# Mutating a nanobody against Transporter

Target, Transporter (possibly one domain of it): MNQQPNNPLHGLSLEKILTRLVEHFGWDGLYEQIRINCFSNDPSIKSSLKFLRKTQWARDKVEALYIRTFS

Starting nanobody, numbered sequentially along the chain: QVQLVESGGGLVQAGGSLRLSCAASRFTAILVTIAWFRQAPGKEREFVAKIRILRGPTSYGDSVKGRFTISRDKGKNTVYLQMDSLKPEDTAVYYCAAEAVPRDTPYFVIEDYWGQGTQVTVSS

Backbone model:
Amino acid sequence: MNQQPNNPLHGLSLEKILTRLVEHFGWDGLYEQIRINCFSNDPSIKSSLKFLRKTQWARDKVEALYIRTFS
Amino acid sequence: QVQLVESGGGLVQAGGSLRLSCAASRFTAILVTIAWFRQAPGKEREFVAKIRILRGPTSYGDSVKGRFTISRDKGKNTVYLQMDSLKPEDTAVYYCAAEAVPRDTPYFVIEDYWGQGTQVTVSS
């Protein structure tokens, strides 16, 4: 029986997820993984979180990338 | 690869209910969403409902809001579509679909996987 493991995002804020991705990939590397303008055009944690908090499809990708990268 | 198997379709009277099941199996992929689509003969495929596996809200097509409920069993990789107040217009083949991220590719990609479908027929 194939089951997805317990959600590794438990207890993680979007800010912590994004911070760790940026530490791992850098802004250029993150943009290569997920082609969102806020990751390439004058990027910052603050501006990216503003976009991600209102954009569900982008959060889905960021969270999926986190799990693929660190789990 | 993600394999999806739908079940629970059948014939039901208008006003009745059915529950569809979508059993997902995967070896290395991360499930992101599971969704239901439907297609009646001669019509384009229509979005019905979506559940986010990681986190986030469920979503529904306008034609089914308030009548259909998508849910999942945390103990299993099974997603359900509870269909209440069924109408003849709900008659279609219902497909389960998944968005998933393979772990065994050299790059990050979200891929789509589809089941074979299950027939739902609502008679007047």

All structures and outcomes here were computed predictions, not measurements.

## Step 1: Tyr107→Glu

The nanobody's Tyr107, in CDR3, hydrogen-bonded through its backbone to the target's Arg68. Relative to the baseline (the best design so far), glutamate was predicted to be highly detrimental to binding. The pose shifted, and both Glu107 and the binder's Val101 lost hold of Arg68. Since glutamate has the same backbone, the contacts did not explain the shift.

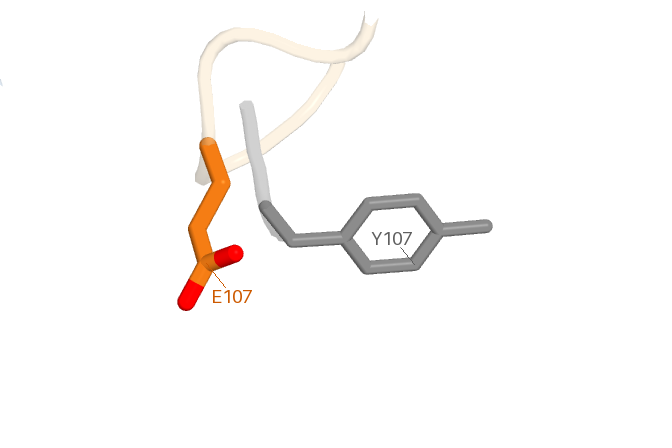
Tyr107→Glu with the old binder laid onto the new pose, the old side chain gray and the new orange; target residues, blue in close-ups, are too distant to appear. In every panel, a dashed line is a polar contact in that particular model; the description keeps to bonds found in a majority of the models.

## Step 2: Phe108→Ser

Phe108 in CDR3 lay against the target's Ile34, Ala64 and Leu65. Carrying serine, the binder was severely impaired in predicted binding. Ser108 kept Leu65 and gained a backbone hydrogen bond to the target's Gln33, but was probably too small and polar to cover this hydrophobic patch.

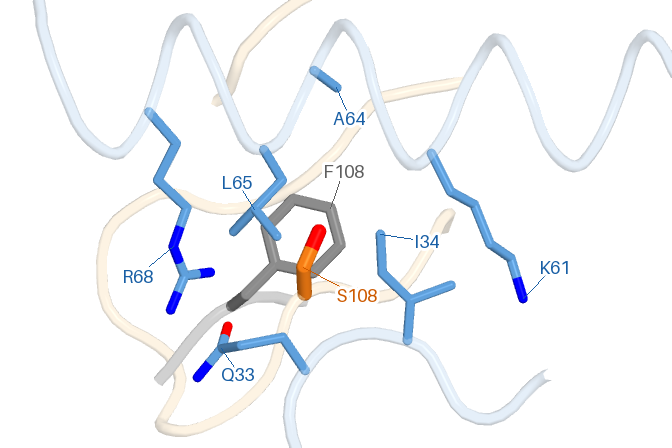
Phe108→Ser with target residues Gln33, Ile34, Ala64 and Leu65.

## Step 3: Phe108→Asn

Asparagine next replaced the same ring on that patch. Of the two designs, the baseline was by far the better predicted binder. Asn108 made the same contacts as serine, and the binder's Val101 left the target's Arg68 in both variants. A polar amide apparently could not replace the ring's nonpolar surface.

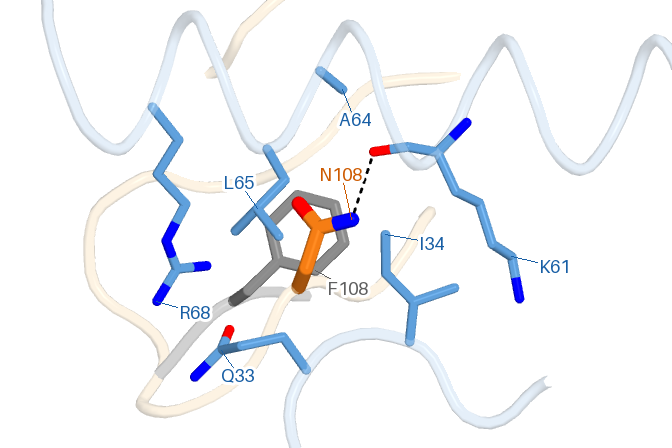
Phe108→Asn with target residues Gln33, Ile34, Ala64 and Leu65.

## Step 4: Arg26→Met

Arg26 in CDR1 had no lasting contact with the target. The computed binding verdict on methionine was steady, and the baseline stayed. Met26 made no stable contact either, suggesting that the charge here mattered little.

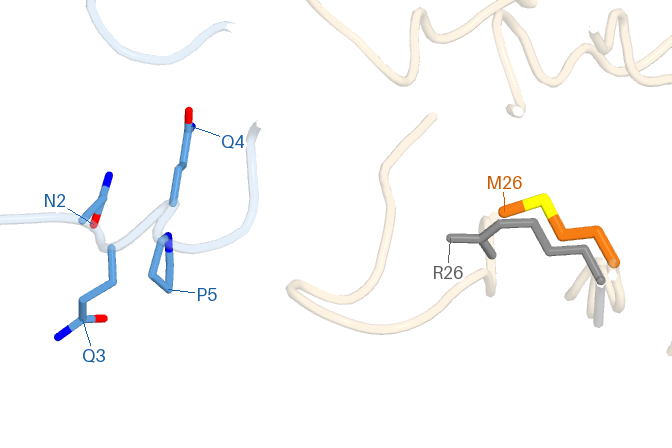
Arg26→Met near target residues Asn2 to Pro5.

## Step 5: Val32→Tyr

Val32 in CDR1 only grazed the target's Asp60 and Ala64. Tyrosine was likely very detrimental to binding, and the complex could not be modelled reliably. The much larger ring may have lacked room beside the target helix.

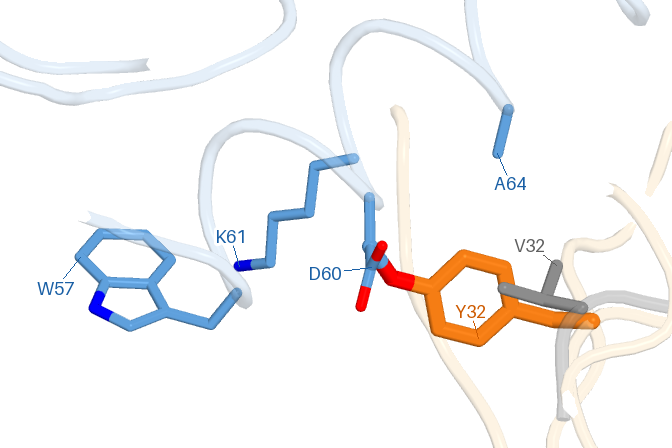
Val32→Tyr with target residues Trp57, Asp60, Lys61 and Ala64.

## Step 6: Leu31→Gln

Leu31, also in CDR1, made no persistent target contact. With glutamine, the binder's predicted binding fell far below the baseline's. No dependable pose emerged. Contacts offered no explanation, though leucine may have supported the loop's shape.

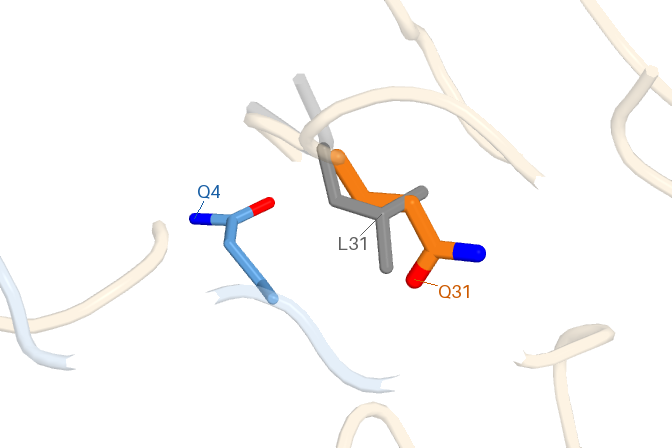
Leu31→Gln laid onto the earlier design's pose, near target Gln4.

## Step 7: Tyr107→Ser

This mutation removed the ring from the CDR3 residue whose backbone bonded to the target's Arg68. Neither variant nor baseline was the better predicted binder, so tyrosine stayed. Ser107 kept the hydrogen bond, which evidently did not require an aromatic side chain.

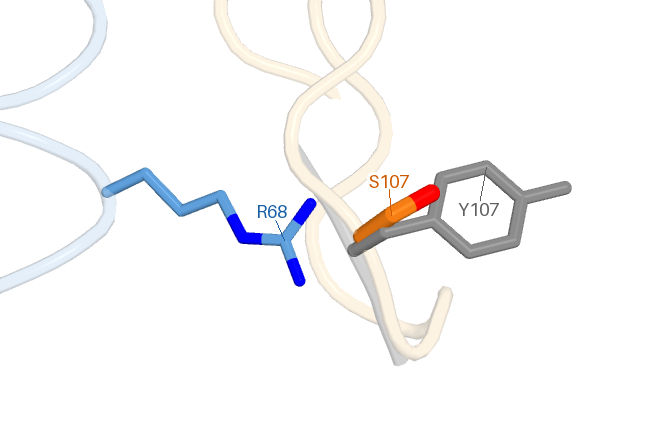
Tyr107→Ser with target Arg68.

## Step 8: Ile53→Leu

Ile53 in CDR2 just brushed the target's Gln4. With leucine, the computed verdict was improved binding, and the variant became the baseline. Leu53 had no regular target contact, so the gain was not directly explained. Moving the side chain's branch away from the backbone may have helped the loop settle.

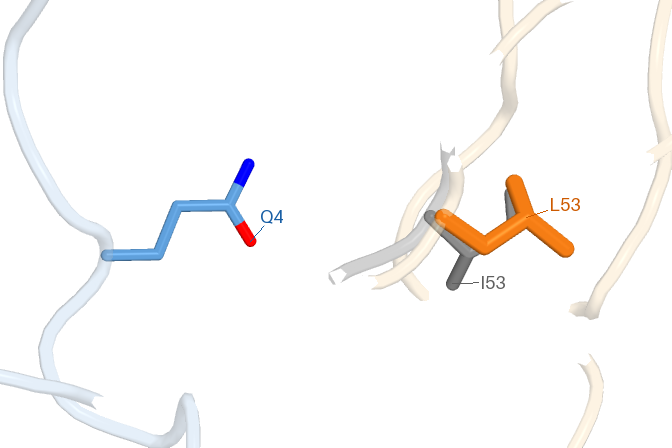
Ile53→Leu near target Gln4.

## Step 9: Tyr107→Glu with Leu53 in place

In the new baseline, the binder's Tyr107 still made its backbone bond to the target's Arg68. Glutamate was this time predicted to be neutral for binding, and was not kept. Glu107 preserved the bond. The contrast with step 1 suggested that this position mattered through its backbone, and showed that a mutation's predicted effect could depend on its background.

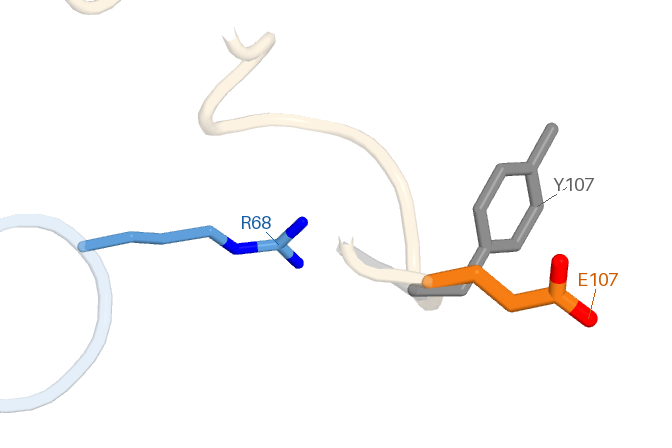
Tyr107→Glu with target Arg68.

## Step 10: Phe108→Gly

The binder's Phe108 now touched the target's Gln33 as well as Ile34, Ala64 and Leu65. Carrying glycine, the binder was greatly impaired in modelled binding. Its placement became uncertain, probably because nothing was left to fill the patch and the loop was more flexible.

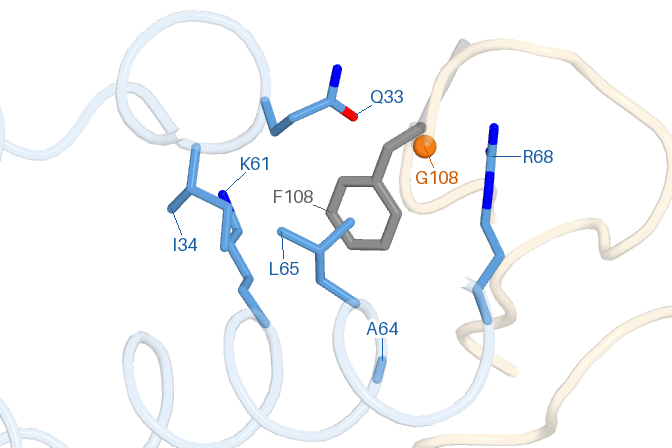
Phe108→Gly with target residues Gln33, Ile34, Ala64 and Leu65.

## Step 11: Arg103→Asn

Arg103 in CDR3 hydrogen-bonded to the backbone of the target's last residue, Ser71. Between the baseline and the asparagine variant, the better predicted binder was the baseline. Asn103 only skimmed the target's Arg68, although the binder's Phe108 gained contact there. Asparagine was probably too short to reach Ser71.

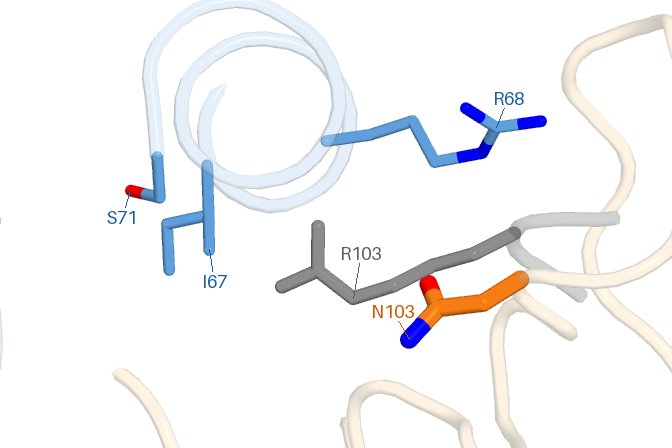
Arg103→Asn with target residues Ile67, Arg68 and Ser71.

## Step 12: Arg55→Tyr

Arg55 in CDR2 rested against the target's Leu9 and Glu63, formed a salt bridge with Glu63 and hydrogen-bonded to the Leu12 backbone. The computed verdict on tyrosine was sharply worsened binding. Tyr55 touched Asn7, Leu9 and Glu63 and made hydrogen bonds with Leu9 and Gln56, while the binder's Leu54 lost the target's Ala64. The new contacts apparently could not make up for the missing salt bridge and Leu12 bond.

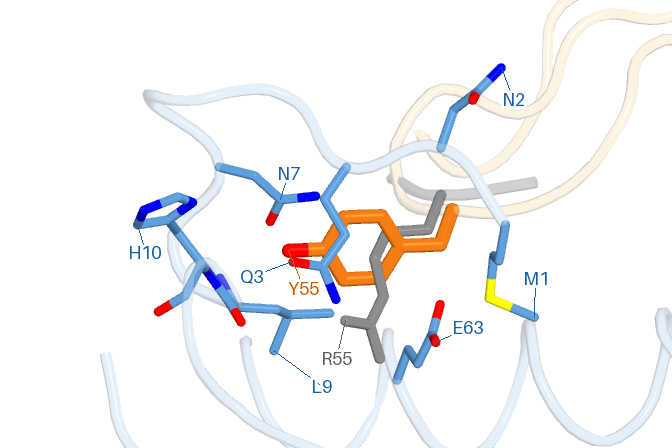
Arg55→Tyr with target residues Asn7, Leu9 and Glu63.

## Step 13: Phe108→Glu

Glutamate replaced the CDR3 ring that covered the target's Gln33, Ile34, Ala64 and Leu65. It was predicted to be strongly detrimental to binding, and no trustworthy pose was found. Burying a charge against mostly nonpolar residues was probably costly, even with the target's Lys61 and Arg68 nearby.

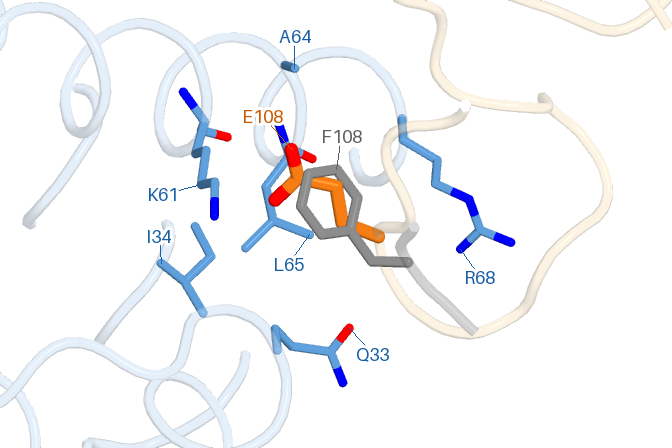
Phe108→Glu laid onto the earlier design's pose, with target residues Ile34, Lys61, Ala64, Leu65 and Arg68.

## Step 14: Arg52→Tyr

Arg52 in CDR2 leaned on the target's Gln56 and formed a salt bridge with Asp60. Carrying tyrosine, the binder was essentially unchanged in predicted binding, so arginine stayed. Tyr52 lay against Asp60 and hydrogen-bonded to the target's Glu63, while the binder's Phe27 and Leu54 gained contacts with the target's Asn2 and Leu9, respectively. Together these may have offset the lost salt bridge.

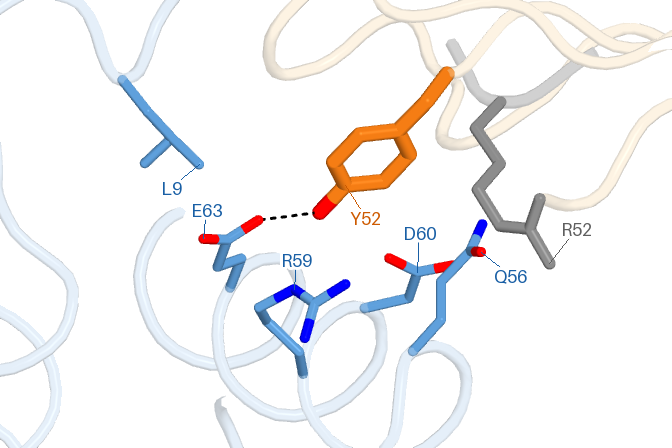
Arg52→Tyr with target residues Leu9, Gln56, Asp60 and Glu63.

## Step 15: Val101→Pro

Val101 in CDR3 sat against the target's Arg68. Compared with the proline variant, the baseline was expected to bind far better. The variant could not be placed with confidence. Proline restricts the backbone and, directly before the binder's Pro102, may have distorted the stretch that held Arg68.

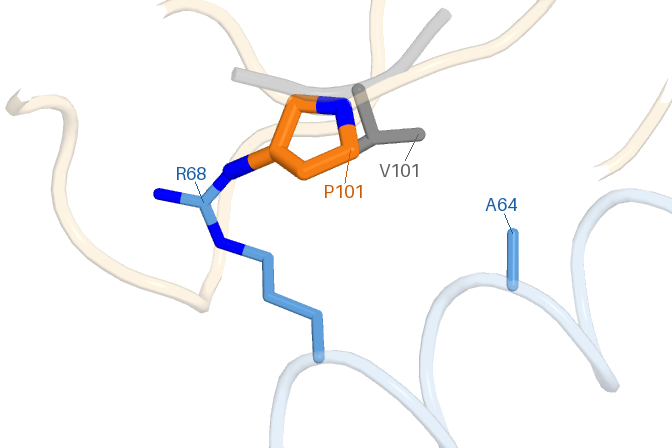
Val101→Pro with target residues Ala64 and Arg68.

## Step 16: Leu54→Ile

Leu54 in CDR2 contacted the target's Glu63, Ala64 and Ile67, and its backbone hydrogen-bonded to Asn7. The computed verdict on isoleucine was improved binding, and the mutation was kept. Ile54 lost the Asn7 bond but retained the other contacts and added Pro8 and Leu9. The binder's framework residues Arg72 and Gly75 also reached the target's Asn6 and Gln3, respectively. Isoleucine's shape probably fitted better between the helix and the N-terminal loop.

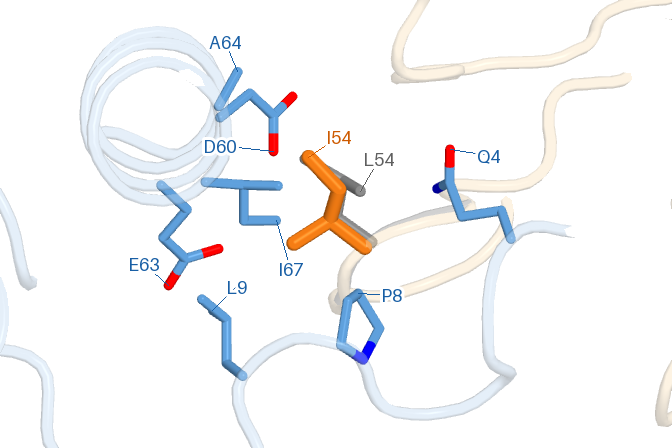
Leu54→Ile with target residues Pro8, Leu9, Glu63, Ala64 and Ile67.

## The final design and what the target wants

The best design carried Ile53→Leu and Leu54→Ile, was predicted to bind better than the start, and had a confidently modelled interface.

Final sequence: QVQLVESGGGLVQAGGSLRLSCAASRFTAILVTIAWFRQAPGKEREFVAKIRLIRGPTSYGDSVKGRFTISRDKGKNTVYLQMDSLKPEDTAVYYCAAEAVPRDTPYFVIEDYWGQGTQVTVSS

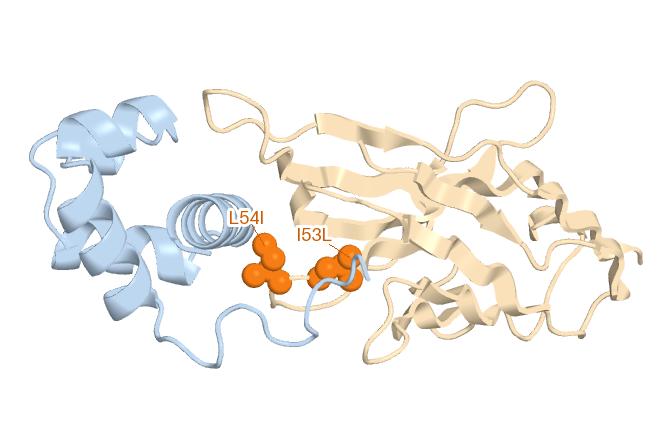
The final complex, with the target pale blue, the binder pale orange and the side chains that differ from the start as orange spheres.

The predictions favored hydrophobic side chains on the target's helical face: phenylalanine at binder position 108 over Ile34, Ala64 and Leu65, and isoleucine at 54 between Leu9 and Ile67, with leucine beside it at 53. They also favored arginine at 55 to pair with the target's Glu63, and at 103 to reach Ser71. Position 52 accepted arginine or tyrosine against Asp60.

The target's Arg68 was held by the binder's Ile30 and Val101 and the backbones of Thr105 and Tyr107. The side chain at 107 seemed secondary, though glutamate was tolerated only with Leu53 present.

The predictions argued against small, polar or acidic residues at binder position 108, tyrosine at 32 or 55, proline at 101, asparagine at 103, and glutamine at 31, even though the starting leucine there made no lasting contact.